# Mutating a minibinder against riboflavin synthase

The target is riboflavin synthase: MFTGIVTDIGRVESVTPLDQGVRLRVETAYDPATIAIGASISHAGVCLTVTALPEDGSNARWFEVEAWEEALRLTTASTWQKGTRLNLERALKIGDELGGHIVSGHVDGQAQIIERKEEGEAVRFRLRAPVEFARFIAPKGSVALDGTSLTVNEVDGEIFDVLLIHHSLQVTTWGERQAGDQVNLEIDTMARYAARLAEFPRG

The starting minibinder has 71 residues: VDFLFDDFPPDDRRRAEDALAEFLRGLASGKGSPEEDAERFLADLREFASDEQLLFPRLFLERLIEYLRRQ

Predicted complex (target, then binder):
Amino acid sequence: MFTGIVTDIGRVESVTPLDQGVRLRVETAYDPATIAIGASISHAGVCLTVTALPEDGSNARWFEVEAWEEALRLTTASTWQKGTRLNLERALKIGDELGGHIVSGHVDGQAQIIERKEEGEAVRFRLRAPVEFARFIAPKGSVALDGTSLTVNEVDGEIFDVLLIHHSLQVTTWGERQAGDQVNLEIDTMARYAARLAEFPRG
Amino acid sequence: VDFLFDDFPPDDRRRAEDALAEFLRGLASGKGSPEEDAERFLADLREFASDEQLLFPRLFLERLIEYLRRQ
């Protein structure tokens, strides 16, 4: 479980094909001594499990994860190559403060950035959501985009916008996003379960 | 099932999913207390889940109840 509060920008060092996926080595500012094999780390909103770390006492700062067929099909993971920068977040621990909103790390699909507009010290992005998820994106609601918890401003059908302040542009990959880029989309889990609730008979 | 039960063995995931469906059915009925329904759900999971495995399910239920009250 995650919050959509990005804590590092990782960089893909290598991509190695597997039979049903890829192995990624990711450079990170995280201290590998604080990471366990089997831990979950969000990568642009994609929850991936750590499979390898540097040897104890190494000064190297990397970890390895594997992205399997479903992640490669549904997410931007199929486009990741050496040099790709990724928003990273570590899984919540017992006792952590919950910033942002509840983010599962199970990406629903991809949204396309259709416009980037400078608005003073902030940047407004307009995005198109996949039609099947648009109904879960509401004004003043939450959405996770590339693992970033954001407040939805305006909505018009499948089109919605978000506003990112200067700090967020510096500490996430949002600083480099442009019109035409795809980003991973996860709808608000609360909206998903509210919709599921409506499917049960009343009384 | 969803990420709530990622830490559960497959057989326990099914039991947890059944308990979640019962909780959602209780909420949809509009009867009783959502908090009491949440404690019943967690009590059902305690039959096979550790206290640590229940922390995220509890957080999820609290946030869902809060979200629905704002609707």

All binding outcomes here are computed from predicted structures, and nothing is measured.

## Helix 3 and its neighbors in helix 1

The first mutant changes F to G at position 56 and F to I at position 60, both in binder helix 3. Computed binding is about unchanged. Glycine gives up the ring's packing against target M1 and L92, while isoleucine keeps target M190 and Y193 and adds M1, I102 and T189. Gain and loss may cancel, and the starting design remains the parent sequence.

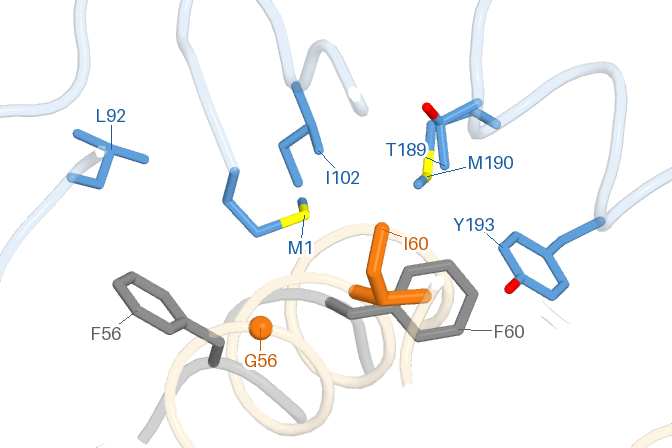
F to I at position 60 and F to G at position 56, with old side chains gray, new ones orange, and target residues including M1, L92, M190 and Y193 blue. Throughout, dashed lines are the polar contacts of just the one model drawn; the text counts only contacts that most of the models share.

The next mutant combines L to M at position 24, L to S at position 27, F to V at position 56 and Y to L at position 67. It is predicted to bind far worse. No reliable pose emerges, so its contacts cannot be read. In the parent sequence, L24 and L27 of helix 1 both rest against target L197, a nonpolar partner that a small, polar serine may serve poorly.

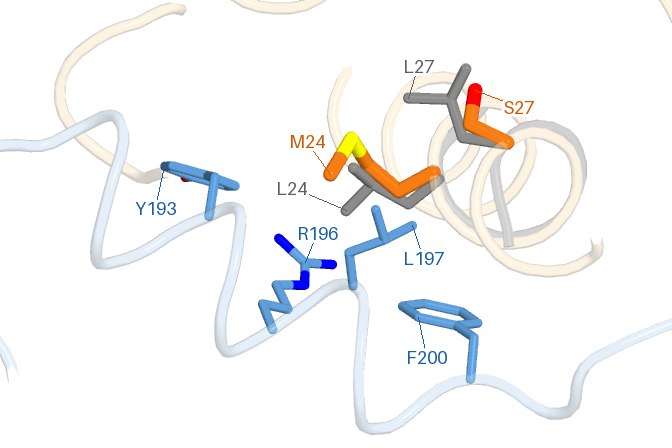
L to M at position 24 and L to S at position 27, overlaid on the parent pose beside target Y193, R196, L197 and F200.

On its own, F to Q at position 56 is computed to be unfavorable. Glutamine still meets target M1 but no longer reaches L92. In this parent sequence, a polar amide seems a poor substitute for a ring lying across these nonpolar side chains.

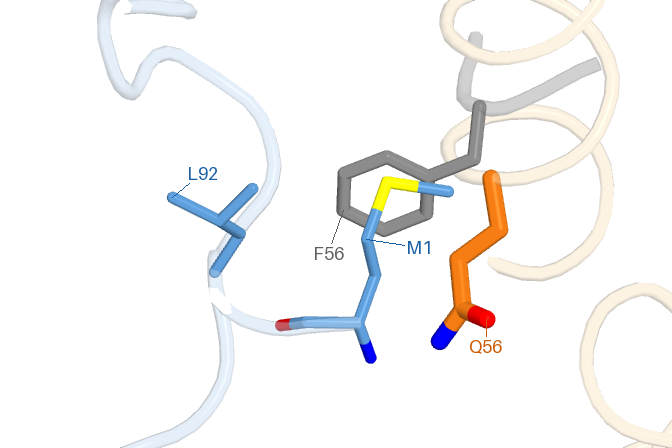
F to Q at position 56, beside target M1 and L92.

With L to Y at position 20, R to M at position 25, L to M at position 27 and R to F at position 63, computed binding goes down sharply. The original helix 1 residues meet target Y193, F200 and L197, and binder R63 lies against target L98, I102 and M190. The mutant cannot be placed with confidence, so contacts do not reveal the cause.

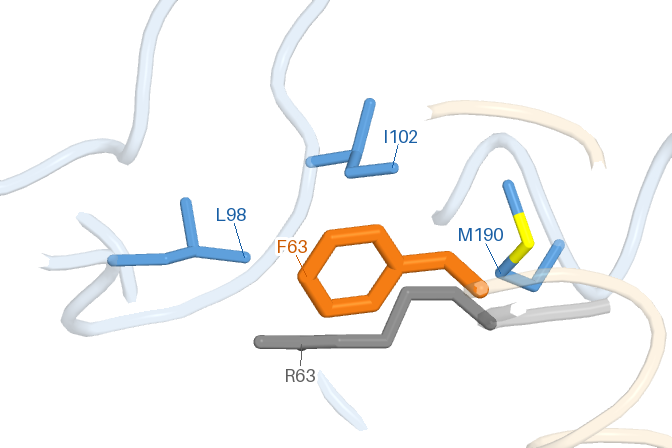
R to F at position 63, with target L98, I102 and M190.

## Around the target helix bearing Y193

Changing L to M at position 20, in helix 1, gives a better predicted binder, which becomes the parent sequence. Both side chains touch target Y193, and the new contacts appear elsewhere. Binder D6 hydrogen-bonds to target H106, binder E17 forms a salt bridge with target R196, and the backbones of binder A28 and target G203 share a hydrogen bond. Flexible, unbranched methionine may let the binder settle more comfortably around the tyrosine.

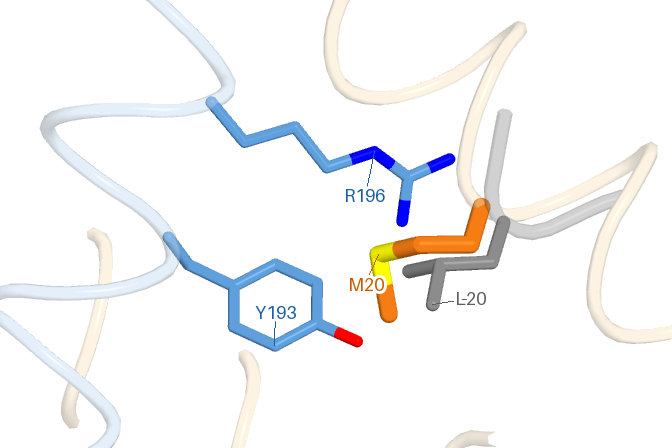
L to M at position 20, near target Y193 and R196.

The pair D to A at position 6 and L to K at position 68 is strongly disfavored by the calculation. Alanine, in the binder's N-terminal loop, touches target H106 but loses the hydrogen bond. Lysine keeps target L197, loses A194 and brings a charge to a nonpolar patch. Either mutation could be responsible, and the salt bridge from binder E17 also disappears.

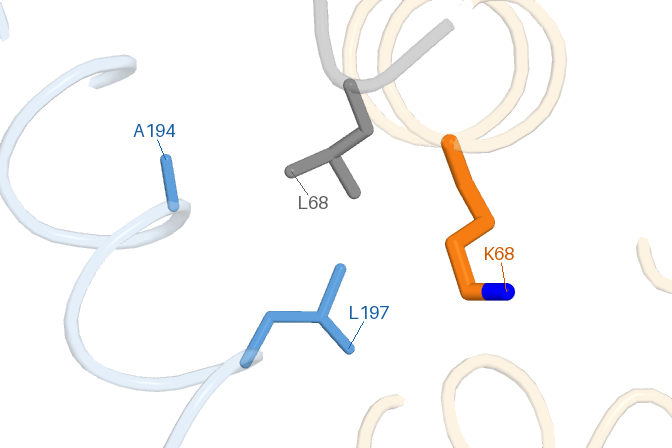
L to K at position 68, beside target A194 and L197.

A mutant with R to H at position 63 and L to F at position 64 is predicted to bind better, and both helix 3 mutations are carried forward. Histidine retains the contacts with target L98, I102 and M190. Phenylalanine keeps target M190 and Y193 and extends to A194, which binder L68 now leaves. The larger ring may cover the target helix more fully, though its effect cannot be separated from that of replacing the arginine.

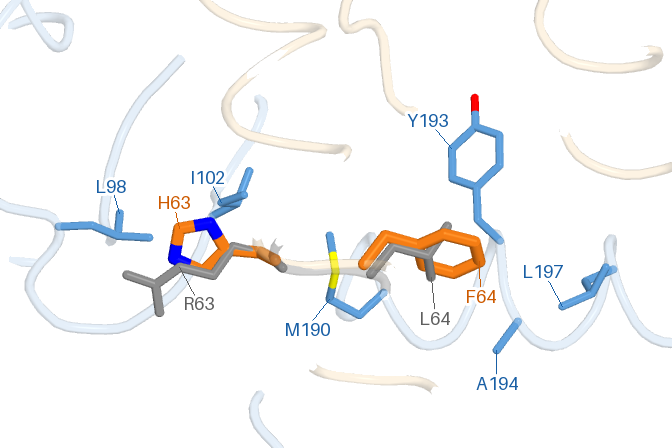
R to H at position 63 and L to F at position 64, with target L98, I102, M190, Y193, A194 and L197.

Combining E to N at position 17, F to Y at position 56, F to K at position 64 and Y to K at position 67 makes a far poorer predicted binder. Its placement on the target is uncertain. Plausibly, lysines are ill suited to replace the rings covering target M190, and neutral asparagine cannot maintain the salt bridge to target R196.

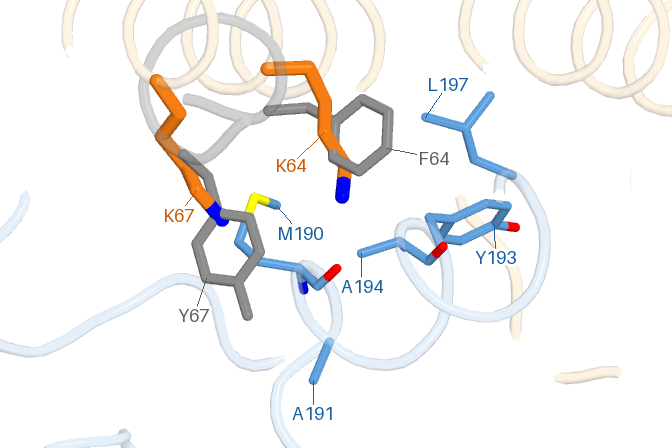
Y to K at position 67 and F to K at position 64, overlaid on the parent pose near target M190, A191, Y193, A194 and L197.

Next come V to E at position 1, D to Q at position 2, E to D at position 17 and F to T at position 60. Computed binding goes down. Binder position 1 makes no lasting contact either way, and binder Q2 gains a hydrogen bond to target Y193. However, the shorter D17 loses the salt bridge to target R196, and threonine only grazes target M190 and Y193, where phenylalanine sits closely. These losses may outweigh the new bond.

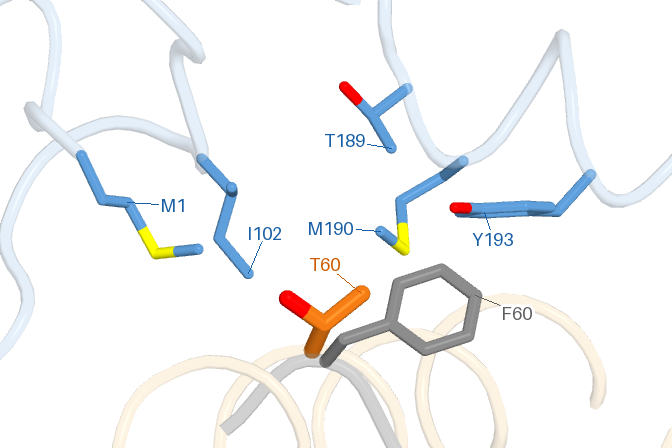
F to T at position 60, among target M1, I102, T189, M190 and Y193.

## The flanks at target R196 and I94

Mutating A to D at position 21 and S to A at position 29, both in helix 1, leaves predicted binding about level. Aspartate turns glancing contacts into a salt bridge with target R196 and packing against F200, while position 29 still only brushes target P201 and G203. A new charge pair need not pay off, perhaps because both charges must shed water to form it. The parent sequence stays.

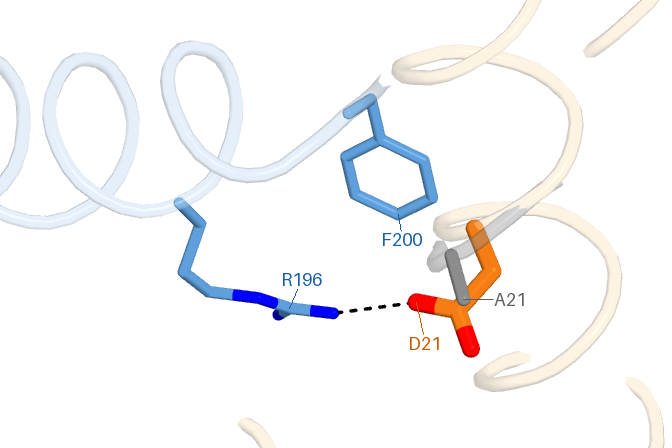
A to D at position 21, facing target R196 and F200.

A to E at position 21 with F to E at position 56 also makes little difference to computed binding, and neither is kept. Binder E21 leans on target F200 without a salt bridge to R196. Binder E56 loses target L92 but stays against M1 and hydrogen-bonds to its backbone, which may compensate for the missing ring.

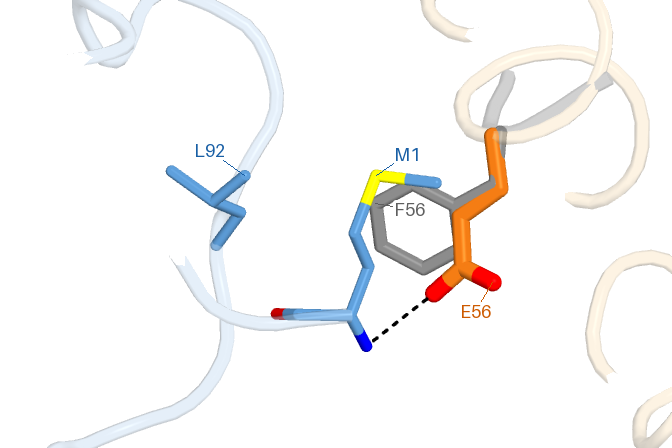
F to E at position 56, beside target M1 and L92.

A to D at position 21 and S to A at position 29 return, joined by A to M at position 38 and L to A at position 55. The calculation favors this mutant, and it becomes the parent sequence. Binder D21 again pairs with target R196. Binder M38, in helix 2, has no steady target contact, and A55 still meets target I94. Meanwhile binder F56 gains target K93, and binder F60 gains target I102.

Since the first two mutations are neutral as a pair, the improvement appears to need position 38, position 55 or both. A smaller residue at 55 might let helix 3 sit closer, or methionine might adjust the binder's own packing.

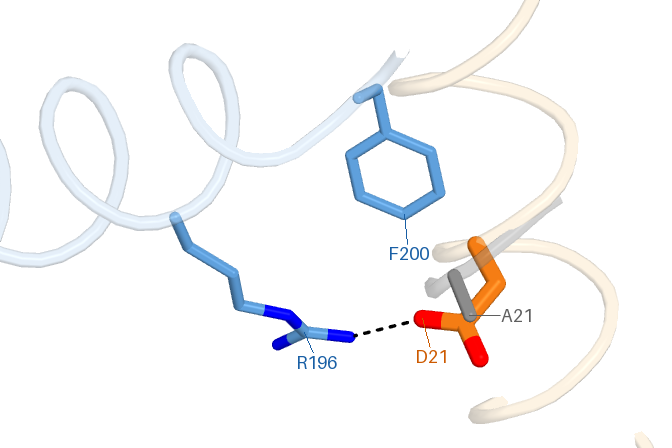
A to D at position 21, with target R196 and F200.

## Binder positions 56 and 60 and the N-terminal loop

The mutant with M to R at position 20, L to Y at position 24, A to I at position 29 and F to Y at position 60 is predicted to bind much worse. Arginine abandons target Y193, isoleucine loses the light contact with the target's tail, and binder D21 loses its salt bridge. Binder Y24 keeps the same partners as leucine, though its bulk may displace helix 1. A new hydrogen bond from binder Y60 to target T189 does not rescue the set.

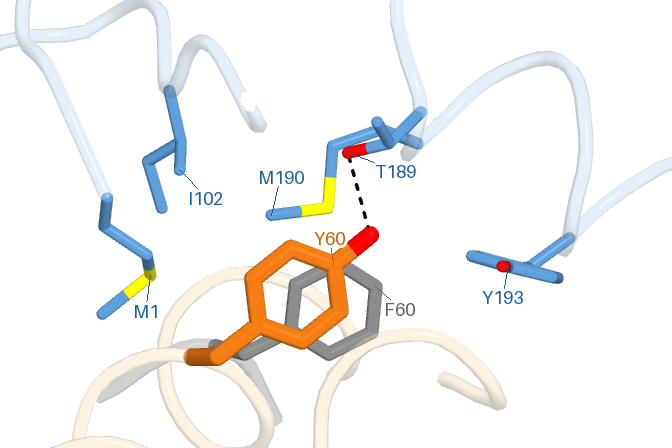
F to Y at position 60, near target M1, I102, T189, M190 and Y193.

Together, D to F at position 2, D to E at position 6, F to L at position 56 and F to V at position 60 are computed to be unfavorable. Binder E6 preserves the bond to target H106, but binder F2 forfeits a hydrogen bond to target Y193 and a salt bridge to R196. In helix 3, leucine retains only target M1 and valine only target I102. Several losses may be adding up.

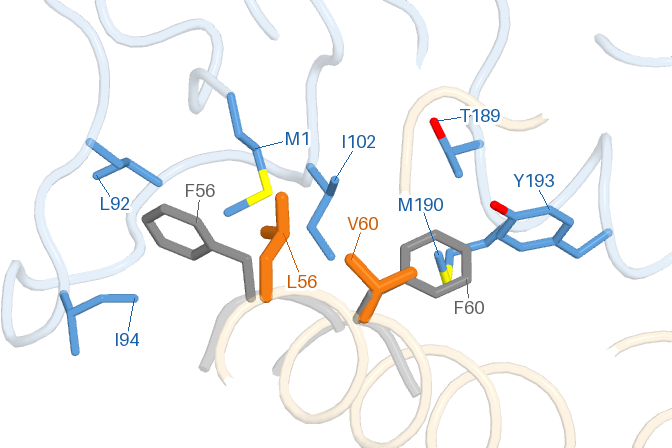
F to V at position 60 and F to L at position 56, with target residues including M1, L92, I94, I102 and Y193.

F to Q at position 56, made alone in the current parent sequence, leaves computed binding roughly where it is and is not adopted. Glutamine holds on to target M1 while losing L92, K93 and I94, so the contacts do not explain the tolerance. The same mutation is disfavored in the starting design, which shows that a predicted effect can depend on the surrounding sequence.

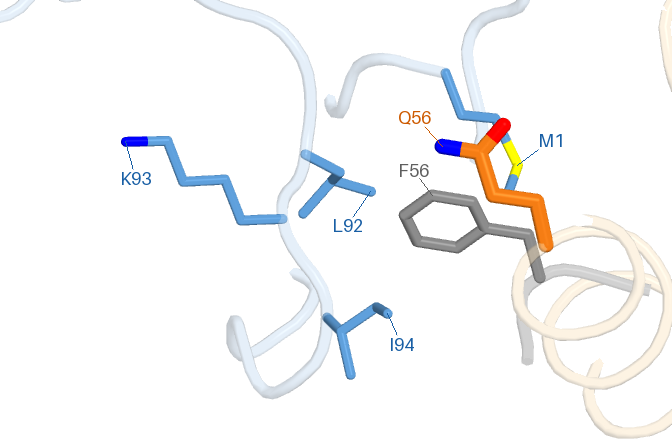
F to Q at position 56, alongside target M1, L92, K93 and I94.

With F to H at position 3, M to I at position 20, D to L at position 21 and L to P at position 24, computed binding drops steeply. Binder F3 nestles among target M1, I102, S104 and T189, whereas histidine leaves them for target H106. The hydrogen bonds from binder D2 and D6 vanish, as does the salt bridge from position 21. Proline still contacts the target, but it lacks a backbone amide hydrogen and may distort helix 1.

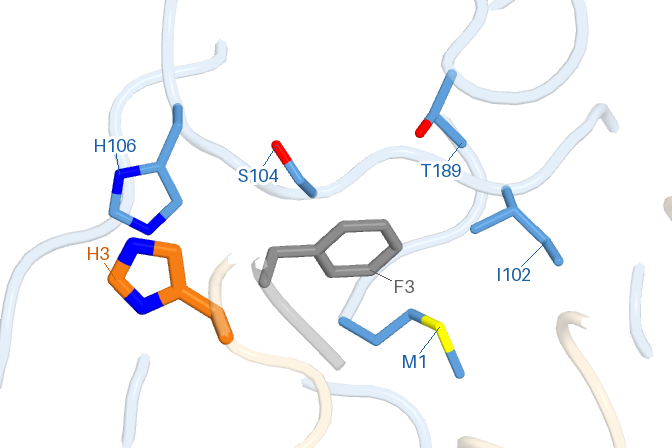
F to H at position 3, among target M1, I102, S104, H106 and T189.

The single mutation F to V at position 60 is about neutral in the calculation, so the parent sequence keeps phenylalanine. Valine touches target I102 and Y193 but lets go of T189 and M190. A smaller nonpolar residue apparently suffices here, which suggests that the earlier mutant containing V60 suffers from its other mutations or from their combination with it.

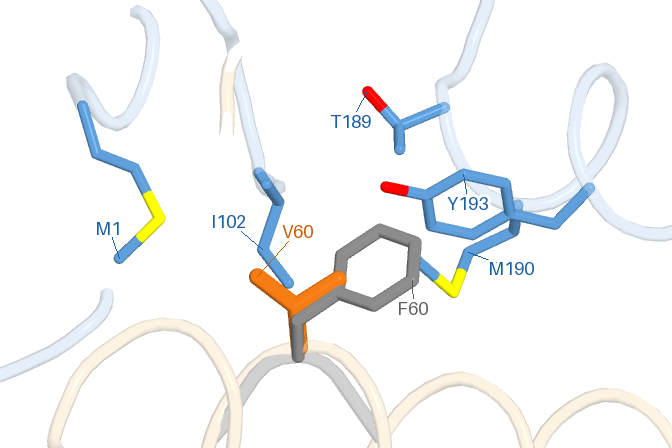
F to V at position 60, beside target M1, I102, T189, M190 and Y193.

D to E at position 6, E to Q at position 17, F to Y at position 60 and Y to L at position 67 yield a much poorer predicted binder. Binder E6 keeps target H106, Q17 still skims target R196, and L67 remains on target M190. Binder Y60 adds hydrogen bonds to target T189 and the backbone of M190. Elsewhere, binder F3, A55 and F56 lose target I102, I94 and L92, respectively. Accommodating the hydroxyl may disturb nearby packing, although tyrosine is never tested alone.

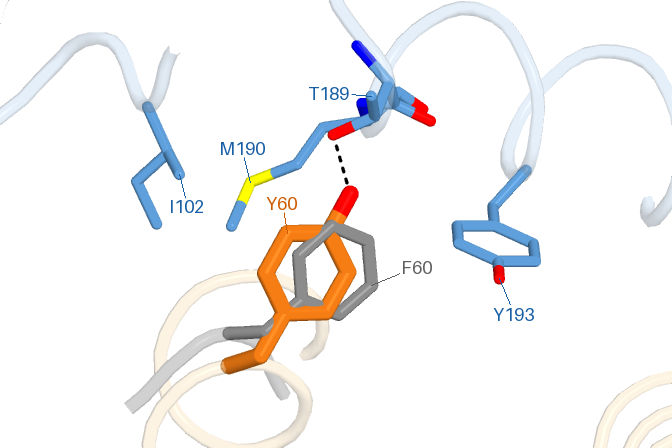
F to Y at position 60, with target I102, T189, M190 and Y193.

## The whole interface

The best design overall is the last parent sequence: VDFLFDDFPPDDRRRAEDAMDEFLRGLAAGKGSPEEDMERFLADLREFASDEQLAFPRLFLEHFIEYLRRQ

It carries L to M at position 20, A to D at position 21, S to A at position 29, A to M at position 38, L to A at position 55, R to H at position 63 and L to F at position 64. It is predicted to bind far better than the starting design, and its interface is modelled with confidence.

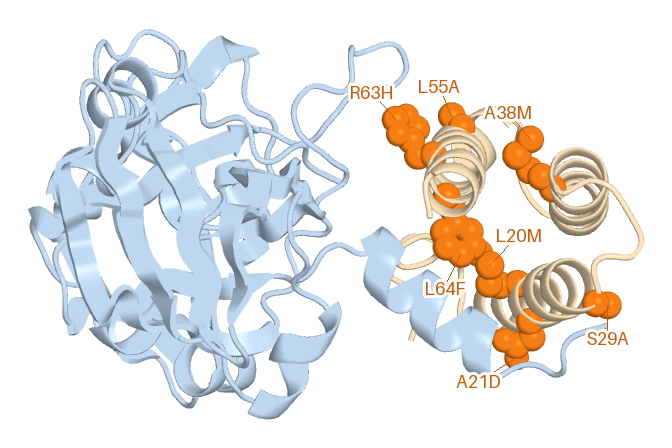
The final complex, with the target pale blue, the binder pale orange and side chains that differ from the start as orange spheres.

The predictions favor a mostly nonpolar binder face over target M190, Y193, A194, L197 and F200. Binder M20 and L24 supply it from helix 1, and F60, F64, Y67 and L68 from helix 3. Flexible methionine at position 20 is the only improvement traced to a single mutation. Binder H63, against target L98 and I102, is favored together with F64, while the ring of binder F3 occupies the site by target M1 and I102.

Around this core, the favored design places acidic residues at binder positions 2 and 21 for target R196, and at position 6 for target H106. Binder position 60 accepts nonpolar side chains smaller than phenylalanine, position 55 can be alanine, and position 56 tolerates polar residues in some backgrounds.

The calculation disfavors mutants with lysine at binder positions 64, 67 or 68, arginine at 20, or tyrosine or threonine at 60, as well as those replacing F3, L24 or Y67. All of these come with other mutations, so they are cautions and not isolated effects. Overall, the predictions favor keeping the nonpolar packing intact over trading it for extra hydrogen bonds.